Substitutions in a minibinder against an Activator of Hsp90 ATPase homologue domain

The target is Activator of Hsp90 ATPase homologue 1/2-like C-terminal domain-containing protein.

Target sequence: MDLAKFRPATVYTIYIAASPEKVWQALTSAEFSRQYFFGFAVEADLRAGGAFIVRAPDGSEHIGGQVIVCEPPQRLTITWDVNWPGLVDALGRTLVTYEIEAAGDAVRLTMTEAHERPLSDDILSGGRAGWPAILSSLKSLLETGKPLAVKMAPPTRMLAALKAIGIKVP

Starting binder sequence: SLEEEVEESEKELLEKGPKMSEDELEYKAYKAIGFIIEILNNMPKEEKKGQIKKYKKQIEDIFELYEKLKKLLQ

All structures and binding outcomes here are computational predictions, and none has been measured experimentally.

The first variant puts phenylalanine in place of Lys28 and glutamate in place of Gly34, both on binder helix 2. In the model, the pair appears to compromise binding severely. In the parent, Lys28 forms a salt bridge with target Asp58, and Gly34 grazes target Trp84 and Met158. The variant has no reliable placement. The lost charge pair or a carboxylate beside hydrophobic groups could be responsible.

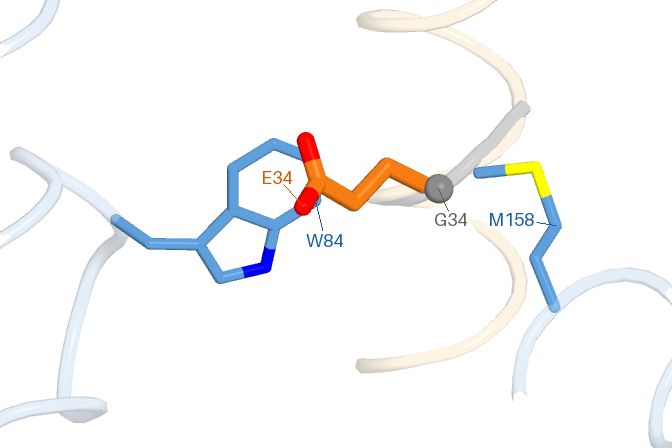
Glutamate (orange) in place of binder Gly34 (gray), overlaid on the parent's pose, with target Trp84 and Met158 (blue). In every panel, a dashed line is a polar contact in that particular model; the text counts only contacts that most of the models share.

For the variant with phenylalanine in place of Lys28 and lysine in place of Ala32, predicted binding is about the same. Neither new side chain holds a contact, so the bridge to target Asp58 is gone, while binder Tyr30 shifts from target Met158 to Met152 and Pro155. The bridge seems dispensable here, which casts suspicion on Glu34 in the first variant. The parent is kept.

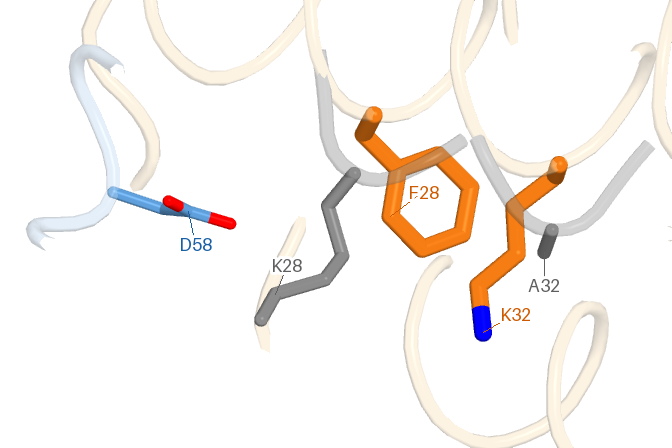
Phenylalanine and lysine in place of binder Lys28 and Ala32, with target Asp58.

With arginine in place of Phe35 and leucine in place of Ile62, the expected affinity is essentially unchanged. Phe35 rests against target Trp84 and Pro85. Arginine keeps the Trp84 contact, plausibly because its long side chain can also lie along an aromatic ring. Position 62, on helix 3, has no lasting target contact with either residue. Neither substitution is retained.

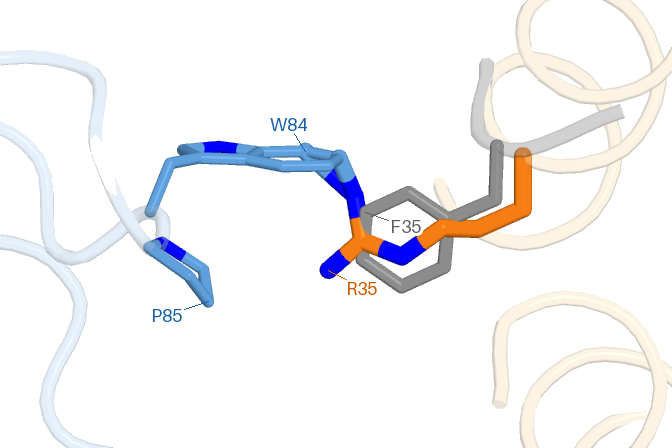
Arginine in place of binder Phe35, with target Trp84 and Pro85.

Note on phenylalanine in place of Lys28 with asparagine in place of Glu38: predicted binding drops sharply. The model finds no dependable complex. Since Phe28 was tolerated earlier, Asn38 or the combination is suspect. Glu38 only brushes target Trp84, so its contacts explain little, though asparagine is generally a poorer helix former.

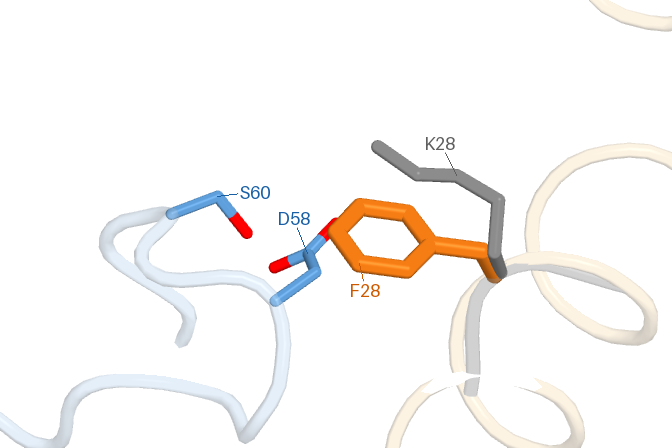
Phenylalanine in place of binder Lys28, overlaid on the parent's pose, with target Asp58 and Ser60.

The variant with threonine in place of Asp23 and histidine in place of Lys28 is expected to lose much of its affinity. The parent's residues meet one target loop, at Pro57 and Asp58 respectively, and the variant's position is uncertain. Disturbing both holds on that loop may be too much, but the effects cannot be separated.

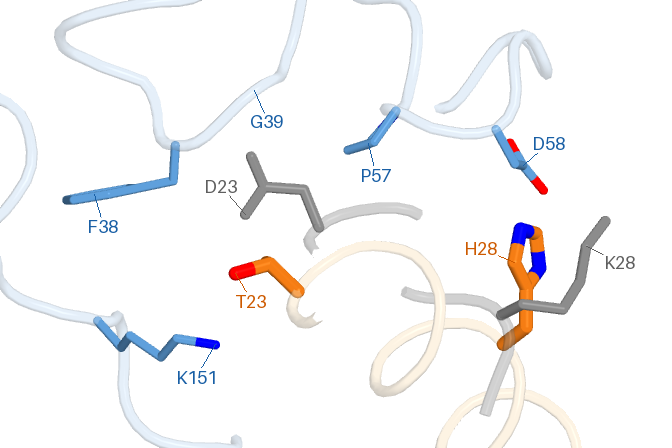
Threonine and histidine in place of binder Asp23 and Lys28, overlaid on the parent's pose, with target Phe38, Pro57 and Asp58.

Phenylalanine in place of Tyr27 with alanine in place of Lys31 appears to weaken modeled binding greatly. Tyr27 lies among target Phe40, Ala56, Pro57 and Asp58 and hydrogen-bonds to target His62, while Lys31 leans on target Trp84. Phenylalanine lacks the hydroxyl and alanine lacks the reach, and either loss could explain why no convincing complex emerges.

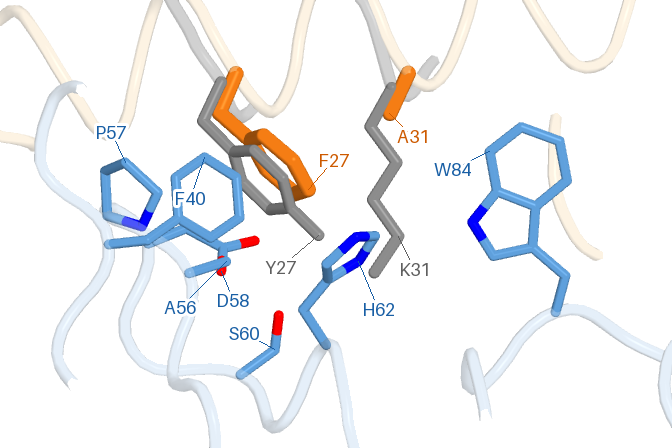
Phenylalanine and alanine in place of binder Tyr27 and Lys31, with target Phe40, Pro57, His62 and Trp84.

For the variant with asparagine in place of Glu24 and threonine in place of Lys31, predicted binding is far worse. In the parent, Glu24 lies against target Pro57 and Asp58. Both replacements are shorter and less suited to a helix, and threonine may fall short of target Trp84. With no trustworthy bound structure, this remains an inference.

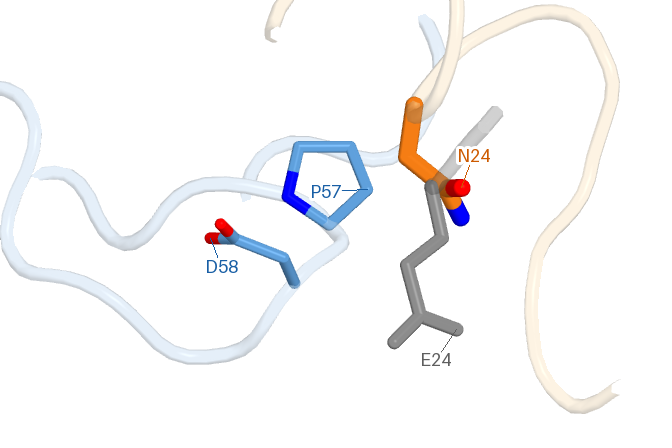
Asparagine in place of binder Glu24, overlaid on the parent's pose, with target Pro57 and Asp58.

With methionine in place of Glu24 and tyrosine in place of Lys31, the computed affinity is much lower. Again the binder finds no settled position. These side chains are large, so lost length cannot be the whole story. The surfaces at target Pro57 and Trp84 may prefer the shape or charge of the original residues.

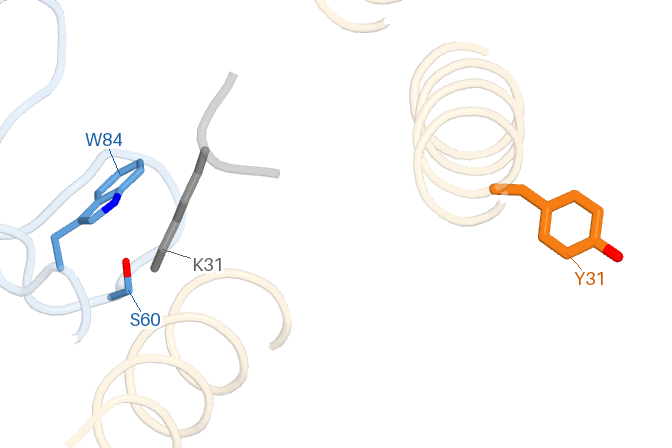
Tyrosine in place of binder Lys31, overlaid on the parent's pose, with target Ser60 and Trp84.

Note on leucine in place of Lys16 with serine in place of Glu26: predicted binding goes up. Position 16, on helix 1, holds no target contact before or after. Position 26 trades a salt bridge with target Lys151 for packing against target Met152. Binder Tyr27 and Tyr30 now also reach that methionine, and binder Glu22 meets the lysine. The smaller serine may let this target loop settle closer, although Leu16 could contribute through the binder's fold. This variant becomes the parent.

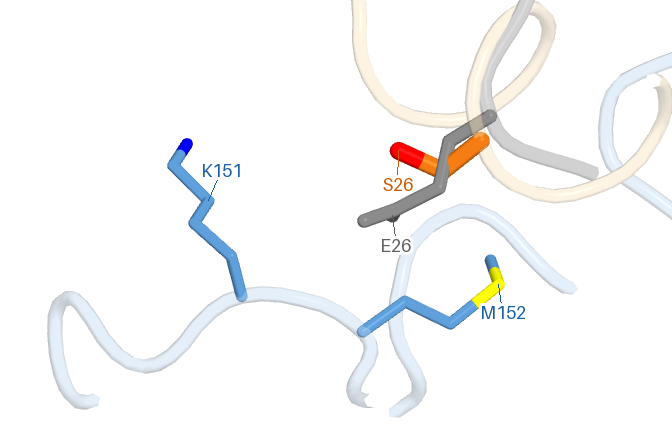
Serine in place of binder Glu26, with target Lys151 and Met152.

The variant with arginine in place of Lys31 and serine in place of Gly34 is predicted to gain affinity. In the parent, Lys31 touches target Trp84 and Pro85, and Gly34 scarcely reaches that proline. Both new residues sit against the tryptophan, and binder Tyr27 gains a hydrogen bond to it. On helix 3, Lys56 adds packing and a backbone hydrogen bond with target Ile165. Arginine's flat, charged end suits an indole ring, and serine may fill a small gap. Both are carried forward, with their separate shares unknown.

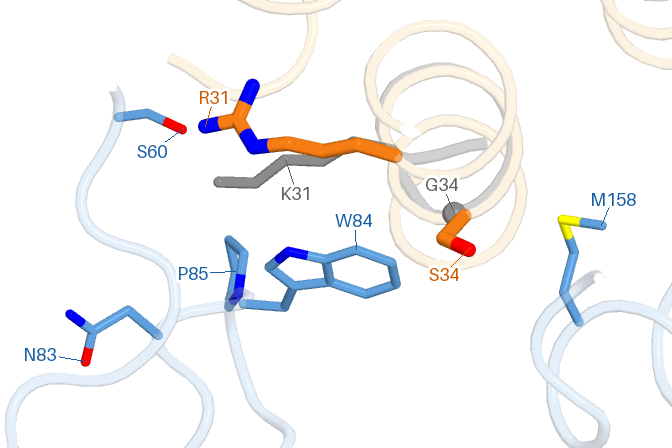
Arginine and serine in place of binder Lys31 and Gly34, with target Asn83, Trp84 and Pro85.

Glutamate in place of Ser34 with asparagine in place of Glu38 appears, in the model, to damage binding badly. The parent's Ser34 sits against target Trp84, whereas Glu38 only skims target Pro85 and Gly86. The variant cannot be placed with confidence. Each new residue has accompanied a large loss before, so either or both may be at fault.

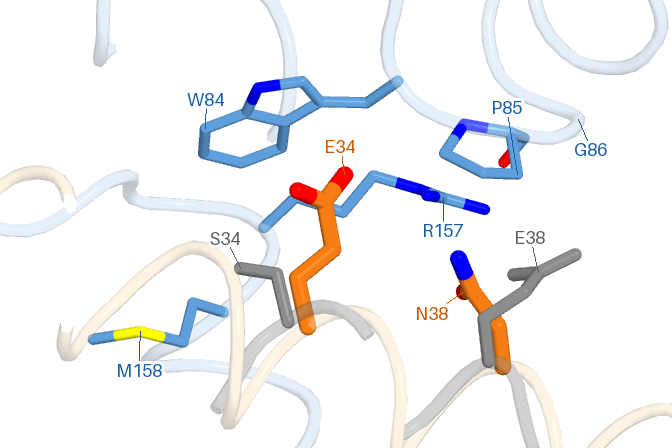
Glutamate and asparagine in place of binder Ser34 and Glu38, overlaid on the parent's pose, with target Trp84, Pro85, Gly86 and Met158.

For the variant with tyrosine in place of Lys28 and valine in place of Tyr30, the modeled interface is far weaker. No clear binding mode remains. Tyr30 spreads across target Met152, Ala153, Pro154, Pro155 and Met158, a surface valine is too small to cover. That seems a likelier cause than losing the bridge to target Asp58, since position 28 has once tolerated an aromatic ring.

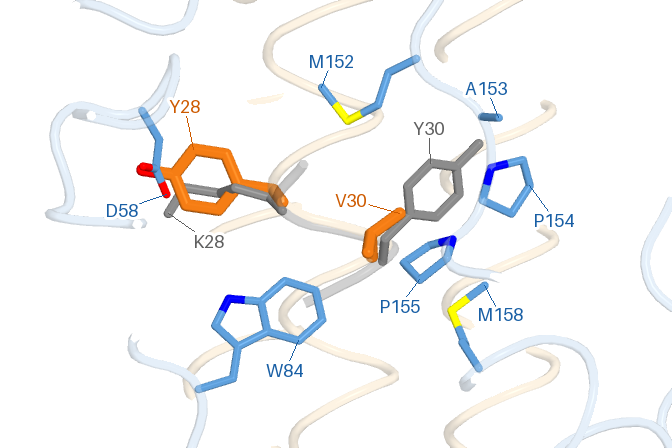
Tyrosine and valine in place of binder Lys28 and Tyr30, overlaid on the parent's pose, with target Asp58, Met152, Pro154 and Met158.

With glutamine in place of Leu2 and threonine in place of Ile33, the predicted affinity is far lower. In the parent, Leu2 on helix 1 touches target Pro85, and Ile33 nestles against Met158 and Leu162 on a target helix. Both substitutions bring polar groups to nonpolar contacts, which may be why the variant has no well-defined fit.

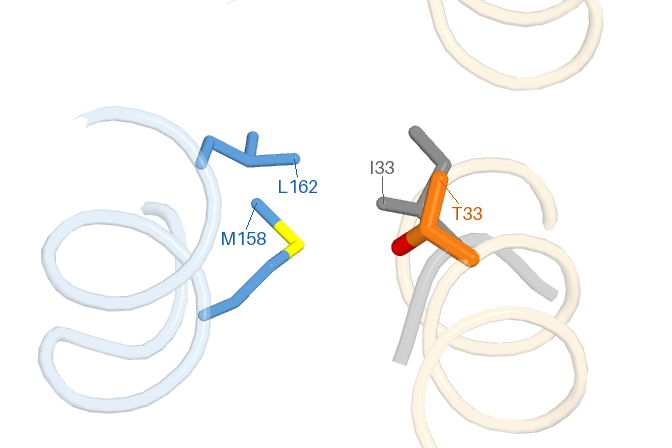
Threonine in place of binder Ile33, overlaid on the parent's pose, with target Met158 and Leu162.

Note on asparagine in place of Asp23 with glutamate in place of Phe35: computed binding improves. Asn23 keeps the packing against target Phe38 and Pro57 and adds a hydrogen bond to the Phe38 backbone, perhaps because its amide can donate where aspartate cannot. Glu35 keeps target Pro85 but leaves Trp84. Binder Tyr30 now reaches that tryptophan, Ser34 reaches the proline, and Arg31 bonds to the backbone of target Asn83. Binder Tyr27 loses its hydrogen bond to the tryptophan, and Leu2 and Phe63 leave target Pro85 and Pro170 respectively. Neither substitution is tested alone, and both enter the parent.

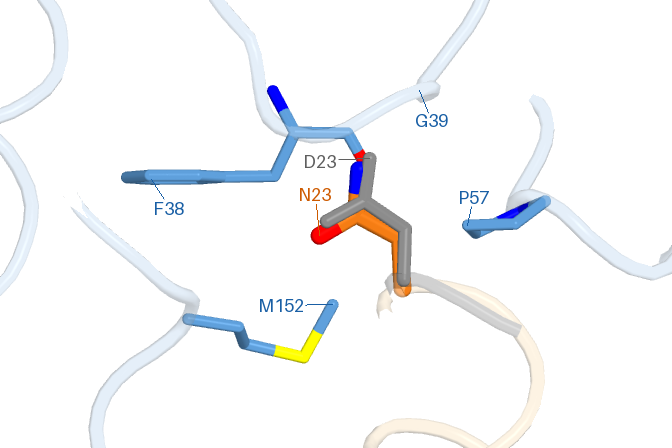
Asparagine in place of binder Asp23, with target Phe38, Gly39, Pro57 and Met152.

The variant with glutamate in place of Ser34 and arginine in place of Glu35 is expected to lose affinity. Glu34 keeps target Trp84 but exchanges Pro85 for Pro155 and Met158, and Arg35 also lets go of target Pro85. Binder Tyr27 and Tyr30 both come off the tryptophan. Glutamate can therefore fit at position 34, but possibly at the expense of this aromatic packing.

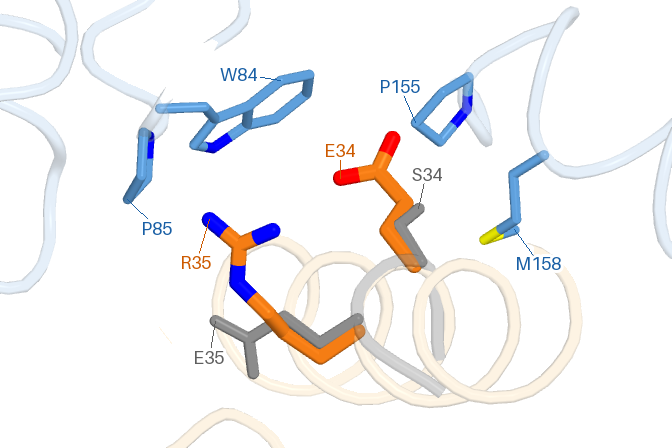
Glutamate and arginine in place of binder Ser34 and Glu35, with target Trp84, Pro85, Pro155 and Met158.

Leucine in place of Glu22 with asparagine in place of Glu35 appears to cut predicted binding steeply. The parent's Glu22 forms a salt bridge with target Lys151, which leucine cannot make, and Glu35 touches target Pro85. The variant's bound arrangement is unresolved. Position 35 has accepted quite different residues, so the lost bridge is a plausible cause, though asparagine may also weaken the helix.

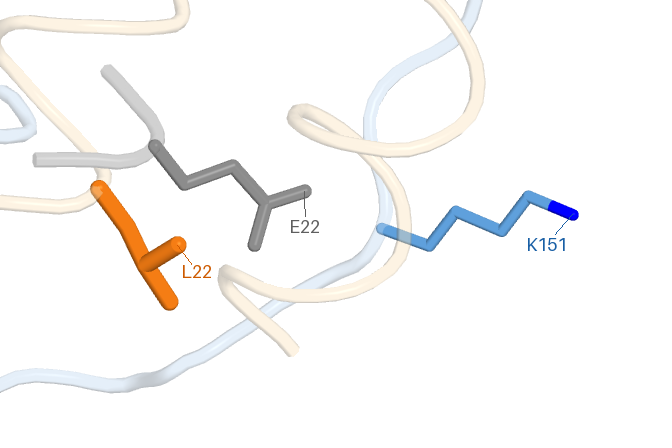
Leucine in place of binder Glu22, overlaid on the parent's pose, with target Lys151.

The best design carries Leu16, Asn23, Ser26, Arg31, Ser34 and Glu35. It is predicted to bind far better than the starting design, and its interface is modeled with confidence.

Final binder sequence: SLEEEVEESEKELLELGPKMSENELSYKAYRAISEIIEILNNMPKEEKKGQIKKYKKQIEDIFELYEKLKKLLQ

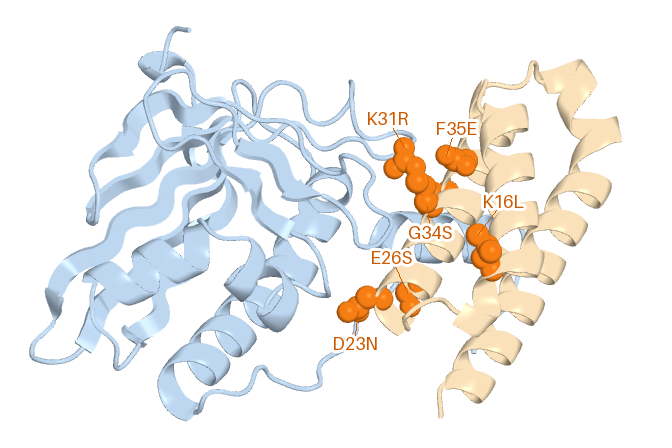
The final complex, with the target pale blue, the binder pale orange and side chains that differ from the start as orange spheres.

The predictions favor an interface carried by binder helix 2 and centered on two tyrosines. Tyr27 lies against target Phe40 and the Pro57 loop and hydrogen-bonds to target His62, while Tyr30 covers target Met152 through Pro155 and Met158. Around target Trp84 and Pro85, they favor a long, positive side chain at binder position 31 and a small one at 34, with more freedom at 35. Earlier in the helix, the preferred set is an acid at 22 for target Lys151, an amide at 23 for the target Phe38 backbone, and a small residue at 26 beside target Met152. Hydrophobic binder residues Ile33 and Ile37, with Ile52, Ile59 and Phe63 on helix 3, cover the target's nonpolar patch from Met158 to Val169.

The predictions argue against glutamate at binder position 34, asparagine at 38, and alanine, threonine or tyrosine at 31. They also disfavor variants that trim either tyrosine, make position 33 polar, or remove the acid at 22 or 24. Replacing binder Lys28 is at best neutral. Because every variant carries a pair of substitutions, these preferences are firmer for the combinations than for any single residue.